# Single-residue edits to a minibinder against a TIGR01244 family protein

The target is a TIGR01244 family protein from Alphaproteobacteria, and the sequence shown may be one domain of it.

Target sequence: MRRDWKELDQQVTVAGQIRPEDVGQLAAAGFRVVMCNRPDGEEPGQPDWNEIAEACKHNGIAARYLPQADRSPTDYAVSGFVGAMRETEGKVFAYCRSGARSEALWNAAKARMAAGG

The binder is a helical minibinder of 86 residues.

Starting design: SRRMIRAIIEILSRIVGTLDKIRMRMKYALGMKDEGGSDEDDEEYARKYEADLSGEERERAKRIYEEMKREAERLKRILAVLYEML

Predicted structure:
Amino acid sequence: MRRDWKELDQQVTVAGQIRPEDVGQLAAAGFRVVMCNRPDGEEPGQPDWNEIAEACKHNGIAARYLPQADRSPTDYAVSGFVGAMRETEGKVFAYCRSGARSEALWNAAKARMAAGG
Amino acid sequence: SRRMIRAIIEILSRIVGTLDKIRMRMKYALGMKDEGGSDEDDEEYARKYEADLSGEERERAKRIYEEMKREAERLKRILAVLYEML
């Protein structure tokens, strides 16, 4: 496991930006969903979401694009996170630039799921 | 079917990603800072790509930026519905 990966619980890990080459490691570690919370084009040299998604497809991982421009969770992204948690009993990997937006999103999704939604 | 919904999600996600990419390039070209939790390195990146626009050109570009933002948000709401259907 890379040092910048942060396990938030048994199912959810958040992290900073990954590369397509990292996806095989995620598959081997039991991740069944990879979620991008970072808008494409945020930085020069940032891997395009489509490159990550293609790597996910080749590794049997569900790829979800749920970008947030900042730490304020949007309804769209919270709904998608909840959907990802329901889609699999396997591990869910969410990334943005540093992991902070993904963590905020998970906290909002967790709260929604606890409220019955 | 779920297979159909997943196919639509894949296509729509690519469209939204492209819109986000173009919108972010416009944001930097306009010298606009993100409202939220972007890393401080974003200031240096924005400075590198900020375009030298006249006042009129800048206002037109801002209107286009806002339109693209609205369209991307509309498509994201559609994605949320599709995700709930899985």
């Amino acid at each position: 496991m890379r040092r910048d990966w942060k396990e938030l619980d048994q199912q959810v890990t958040v992290a900073g930006q990954i590369r397509p080459e990292d996806v095989g490691q995620l598959a081997a570690a039991g991740f069944r969903v990879v979620m991008c919370n970072r808008p494409d084009g945020e930085e020069p040299g940032q891997p395009d979401w489509n490159e990550i998604a293609e790597a996910c497809k080749h590794n049997g991982i569900a790829a979800r694009y749920l970008p947030q421009a900042d730490r304020s969770p949007t309804d769209y992204a919270v709904s998608g996170f909840v959907g990802a948690m329901r889609e699999t009993e396997g591990k869910v990997f969410a990334y943005c630039r540093s992991g902070a937006r993904s963590e905020a999103l998970w906290n909002a999704a967790k709260a929604r799921m606890a409220a019955g939604g | 079917s779920r297979r159909m919904i997943r196919a639509i999600i894949e296509i729509l996600s690519r469209i939204v990603g492209t819109l986000d990419k173009i919108r972010m390039r416009m944001k930097y070209a306009l010298g606009m800072k993100d409202e939220g939790g972007s890393d401080e390195d974003d200031e240096e990146y924005a400075r590198k790509y900020e375009a030298d626009l006249s006042g009129e050109e800048r206002e037109r570009a801002k209107r286009i930026y806002e339109e693209m933002k609205r369209e991307a948000e509309r498509l994201k709401r559609i994605l949320a519905v599709l995700y709930e259907m899985l």

The site on the target spans an acidic loop from R38 to P44, a strand bearing R64 and Y65, the loop after that strand, and a helix bearing Y76, S79 and G80. Target N50 and R97 also belong to it. Every verdict on binding comes from a prediction, with structures and outcomes alike computed rather than measured.

In the starting design, binder helix 1 lies against target Y65 and the acidic loop, helix 2 meets the same loop, and helix 3 covers target Y76. Each edit is made to the working design, the best so far, and judged against it. Edits always name binder residues.

## 1. K76E

Variant K76E is predicted to behave much like the starting design. Binder K76, in helix 3, rests against target Y76, and the glutamate does the same. Both side chains have methylene groups that can lie on an aromatic ring, which may explain why reversing the charge matters little in this pose. The edit is not kept.

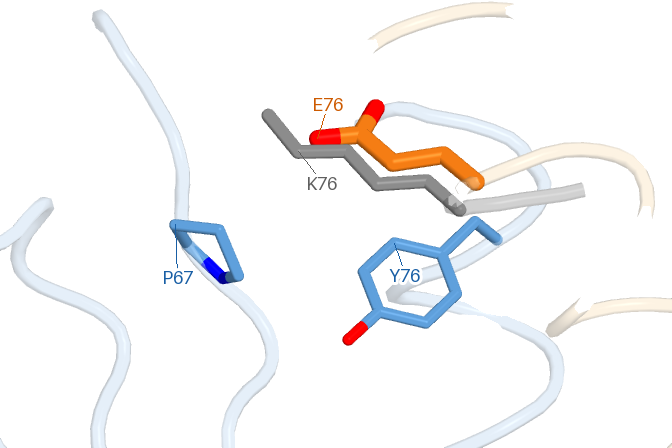
The K76E edit beside target P67 and Y76, with the old side chain in gray, the new one in orange and target residues in blue. The close-ups each come from a single predicted structure, whose polar contacts are dashed; the text goes by what most predictions agree on, which may be fewer bonds.

## 2. D20L

With D20L in place, the binder is expected to bind the target better. The aspartate in helix 1 forms a hydrogen bond to target Y65, whereas the leucine nestles against target P39, P67, Q68 and A69, and the pose shifts. Binder R14 now hydrogen-bonds to target N50 and leans on target Y65, and binder Y83 reaches target S79. Binder V16 leaves target Y65, and binder K21 loses its salt bridge to target D48.

The prolines and alanine offer a largely nonpolar surface, which probably suits leucine better than a carboxylate that is costly to strip of water. D20L enters the working design.

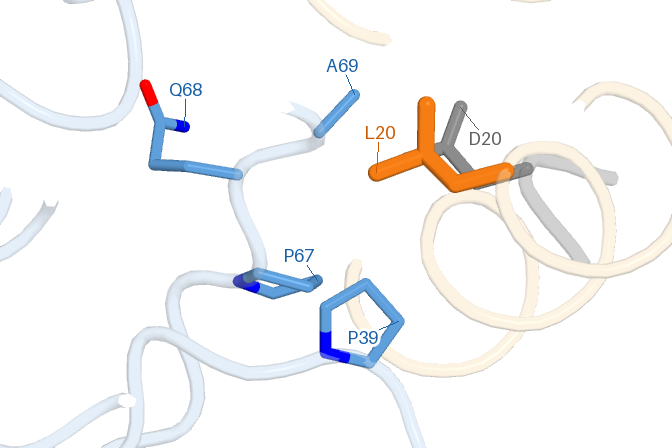
The D20L edit with target P39, P67, Q68 and A69, the old binder superimposed on the new pose.

## 3. E66S

The model estimates that E66S leaves binding essentially unchanged. Neither glutamate nor serine at this helix 3 position keeps a consistent contact with the target, so the interface presumably has little to gain or lose. The working design retains E66.

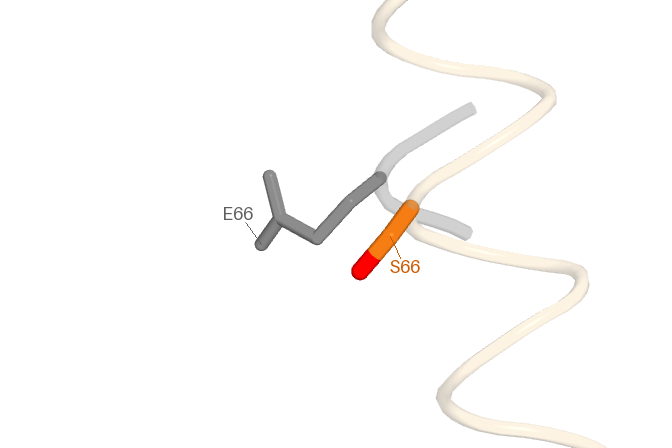
The E66S edit, with no target residue near enough to be drawn.

## 4. L20F

Under the L20F variant, interaction with the target is predicted to be strongly disfavoured. Leucine fits against target P39, P67, Q68 and A69, but with phenylalanine the binder cannot be placed reliably, so its contacts are unknown. A reasonable inference is that nonpolar character is not enough and the larger, rigid ring does not fit. L20 stays.

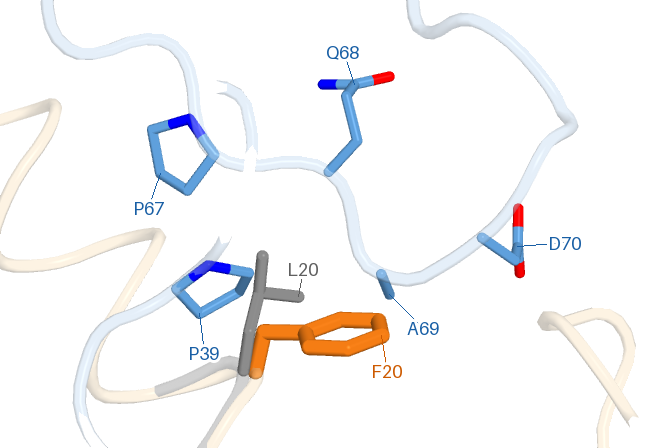
The L20F variant superimposed on the earlier design's pose, with target P39, P67, Q68, A69 and D70.

## 5. Y83T

Variant Y83T behaves as a compromised binder in the prediction. The tyrosine, near the end of helix 3, lies across target L66, Y76, S79 and G80, while the threonine design yields no trustworthy pose. Threonine is shorter, and its β-branched side chain is less comfortable in a helix. Either property could contribute, but the cause is unresolved. The edit is set aside.

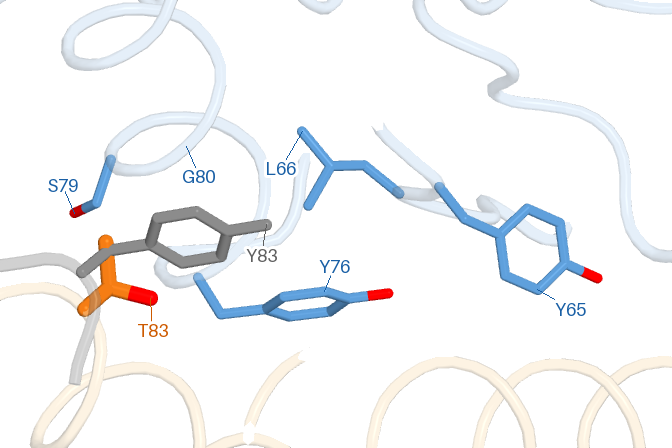
The Y83T edit with target Y65, L66, Y76, S79 and G80.

## 6. R14K

With R14K in place, the binder is expected to bind about as well as the working design. Lysine reproduces both roles of the helix 1 arginine, hydrogen-bonding to target N50 and lying against target Y65. Either long side chain with a donor at its tip appears adequate. R14 is retained.

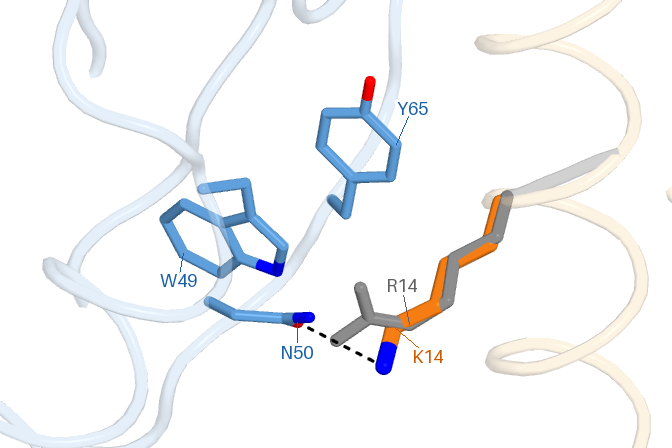
The R14K edit with target W49, N50 and Y65.

## 7. S38H

The model estimates that S38H makes no real difference to binding. The serine, in the binder loop between helices 1 and 2, only grazes target D70, and the histidine only grazes target R71. The larger side chain seems to find no firm partner, and it is not carried forward.

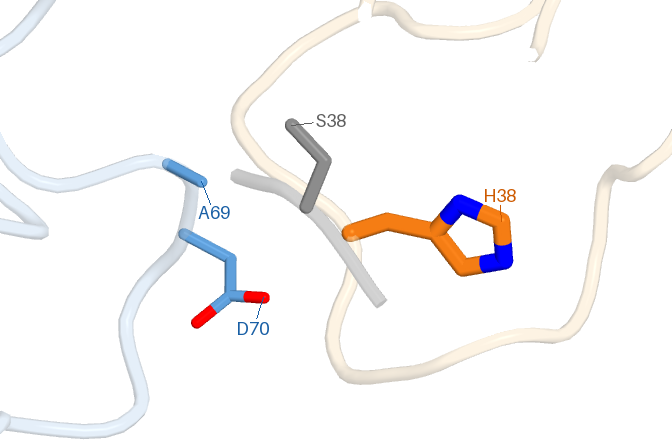
The S38H edit with target A69 and D70.

## 8. K76E

Under the K76E variant, now made alongside L20, interaction with the target is predicted to be strongly favoured. Lysine and glutamate both sit against target T74 and Y76, so the contacts alone do not explain the gain.

The same edit is neutral in design 1, where the side chain meets only target Y76. The pose adopted after D20L may place this part of helix 3 in surroundings that prefer glutamate. Whatever the cause, the value of an edit can depend on the rest of the binder. The working design now carries D20L and K76E.

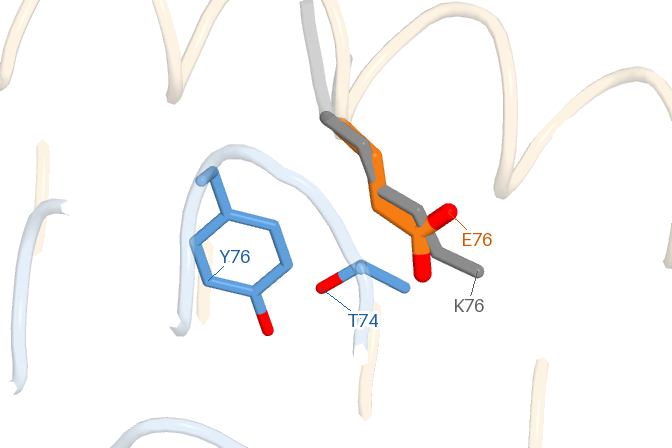
The K76E edit with target T74 and Y76.

## 9. L20K

Variant L20K is modelled as a severely compromised binder. In place of the leucine's fit against target P39, P67, Q68 and A69, there is no dependable arrangement of the complex. Burying a charge on this largely nonpolar patch is probably costly. With aspartate and phenylalanine also ranking below leucine, the position appears to select for both hydrophobicity and shape. The edit is rejected.

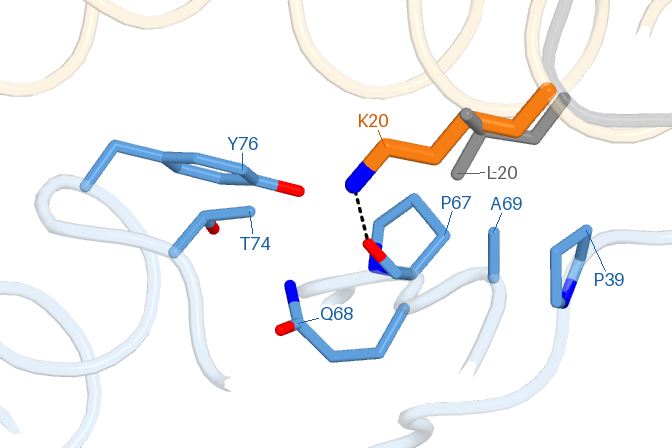
The L20K edit with target P39, P67, Q68, A69, T74 and Y76.

## 10. K21G

With K21G in place, the binder is predicted to bind better. The helix 1 lysine presses on target G41, whereas glycine only brushes target P39, D40 and G41. In helix 2, binder Y45 and Y49 gain hydrogen bonds to target E43, and Y49 also settles against that residue. In helix 1, binder R6 loses its packing against target R64, and binder S13 loses its packing and hydrogen bond with target Y65.

Glycine usually destabilizes a helix, but removing the side chain here may let the target's acidic loop sit more snugly against helix 2. K21G joins D20L and K76E in the working design.

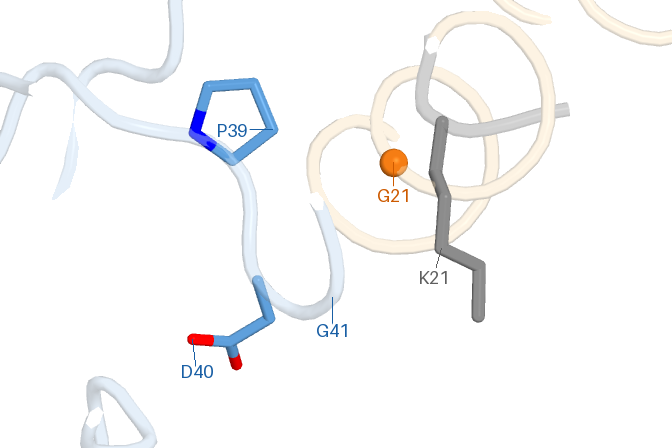
The K21G edit with target P39, D40 and G41.

## 11. Y45N

The model estimates that Y45N diminishes binding. The helix 2 tyrosine hydrogen-bonds to target E43 and lies against both E43 and R97, which asparagine scarcely reaches. Binder Y49 also loses its hold on target E43, although binder D41 gains packing against target R97. Asparagine can form hydrogen bonds, but it probably lacks the length and broad ring surface needed here. Y45 stays.

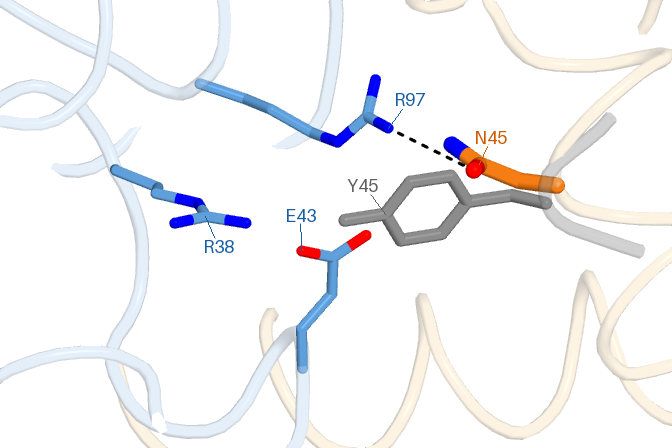
The Y45N edit with target R38, E43 and R97.

## 12. S38T

Under the S38T variant, interaction with the target is expected to be largely unaffected. In the working design, the backbone of binder S38 now hydrogen-bonds to target R71. Threonine makes only glancing contact with target A69, D70 and R71, while binder Y83 picks up target L66. The loop's hydrogen bond may be worth little, or its loss may be offset. The edit is not kept.

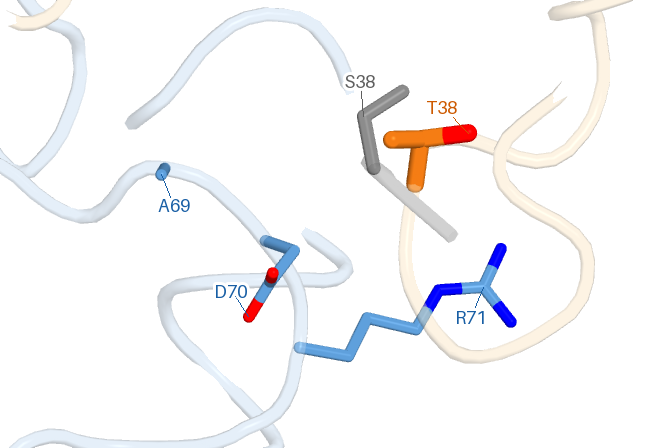
The S38T edit with target A69, D70 and R71.

## 13. Y45K

Variant Y45K is predicted to be a weaker binder. Lysine forms a salt bridge with target E43, replacing the tyrosine's hydrogen bond and its packing against target E43 and R97. Binder Y49 again parts from target E43, and binder Y83 gains target L66.

A complementary charge therefore seems a poor substitute for the ring. Both replacements at position 45 cost Y49 these contacts, suggesting that the two tyrosines engage the acidic loop together. The working design retains Y45.

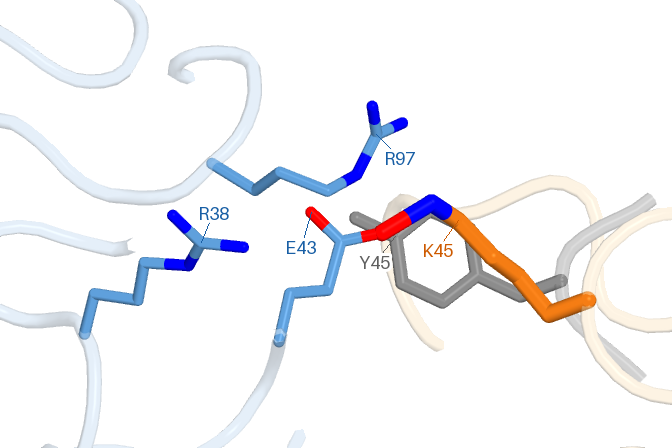
The Y45K edit with target R38, E43 and R97.

## 14. S13Q

With S13Q in place, predicted binding is about the same. The helix 1 serine just skims target Y65 and P67, whereas the longer glutamine hydrogen-bonds to the backbone of target Y65 and reaches target Y76. Binder D42 gains a salt bridge with target R97, and binder R6 is no longer close to the like-charged target R64. However, binder L20 loses target P67, and binder A80 loses target Y76. The gains and losses may cancel, and S13 stays.

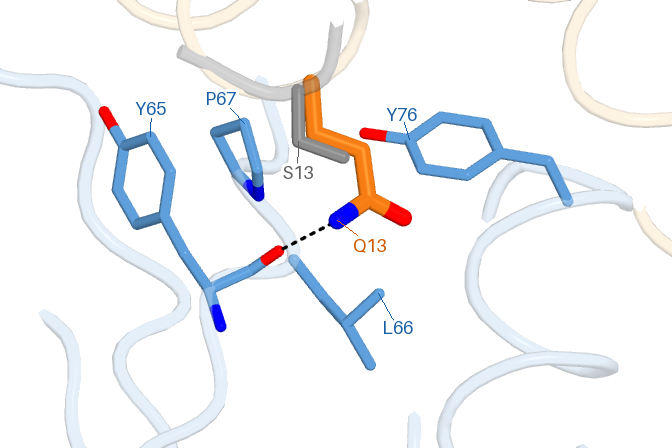
The S13Q edit with target Y65, L66, P67 and Y76.

## 15. Y83A

The model estimates that Y83A does not appreciably change binding. The tyrosine covers target Y76, S79 and G80, while alanine hardly meets Y76. Binder E76 trades its packing on target Y76 for a hydrogen bond to target T74. Binder S38 reaches target R101, binder D42 pairs with target R97, and binder R6 leaves target R64 and E87.

The ring is thus dispensable in this background, so lost bulk is an incomplete explanation for Y83T. Alanine may suit the helix better than threonine, or K76E and K21G may have made the design more tolerant. The edit is not carried forward.

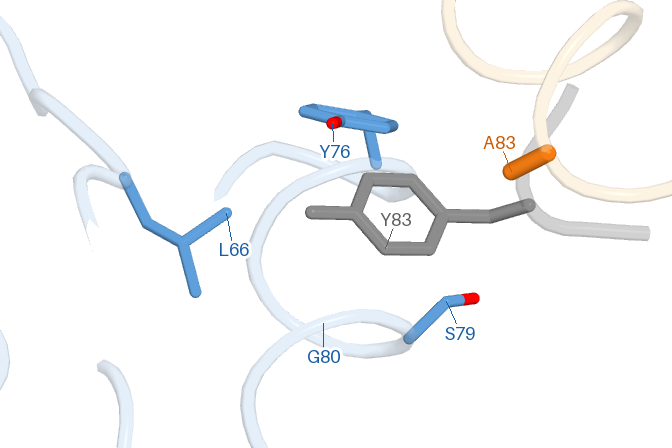
The Y83A edit with target L66, Y76, S79 and G80.

## 16. R6M

Under the R6M variant, the computed interaction is essentially unaffected. The helix 1 arginine forms a salt bridge with target E87 but also lies near the positive target R64. Methionine has no lasting contact with the target, and binder D42 gains a salt bridge with target R97. Removing an attraction together with a repulsion plausibly leaves little net change. R6 is retained.

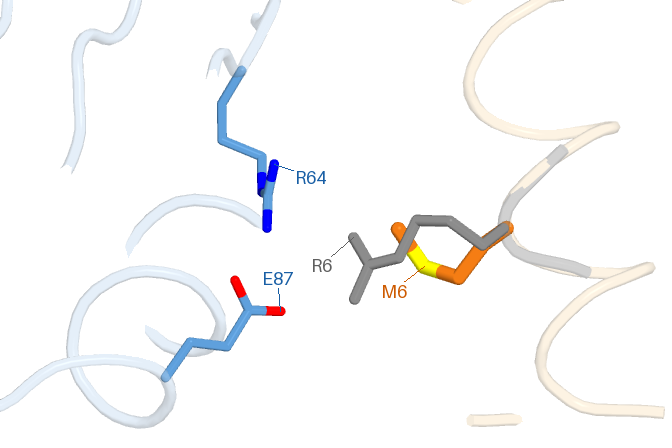
The R6M edit with target R64 and E87.

## 17. R25K

Variant R25K is predicted to be equivalent to the working design. The helix 1 arginine lightly touches target G41 and E42. Lysine rests on target G41 and hydrogen-bonds to its backbone, and binder S38 gains contact with target R101. The new hydrogen bond may do little more than replace one to water. The edit is not kept.

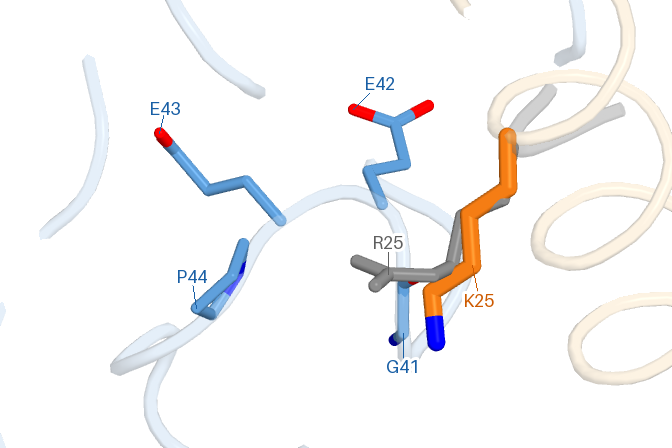
The R25K edit with target G41, E42, E43 and P44.

## Final design and what the target wants

The best design overall is design 10, which carries D20L, K21G and K76E. It is predicted to bind far better than the starting design, and its interface is modelled with confidence.

Final design: SRRMIRAIIEILSRIVGTLLGIRMRMKYALGMKDEGGSDEDDEEYARKYEADLSGEERERAKRIYEEMKREAERLERILAVLYEML

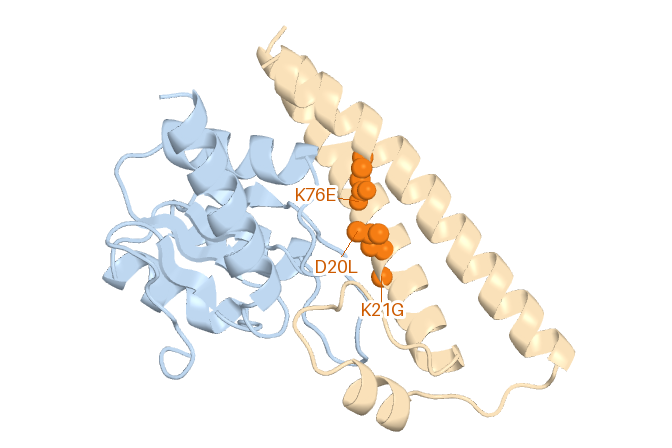
The whole final complex, with the target in pale blue, the binder in pale orange and the side chains that differ from the start as orange spheres.

The predictions favour a medium-sized aliphatic side chain at binder position 20, where leucine meets target P39, P67, Q68 and A69. They favour tyrosine at position 45, working with binder Y49 around target E43, and glycine over lysine at position 21, opposite the same loop. Once L20 is present, they strongly prefer glutamate to lysine at position 76, beside target Y76.

In the final model, binder L79, A80 and Y83 also surround target Y76, and binder D39, E40 and K48 form salt bridges with target R101, R97 and E43, respectively. Of these, only position 83 is tested, and it accepts alanine in this design. The substitutions tried at binder positions 6, 13, 14, 25, 38 and 66 change predicted binding little, even when they add a hydrogen bond.

The predictions argue against threonine at binder position 83, at least in the background tested, and against trading the ring at position 45 for a short amide or a positive charge. Above all, they favour keeping charged residues and bulky rings out of position 20.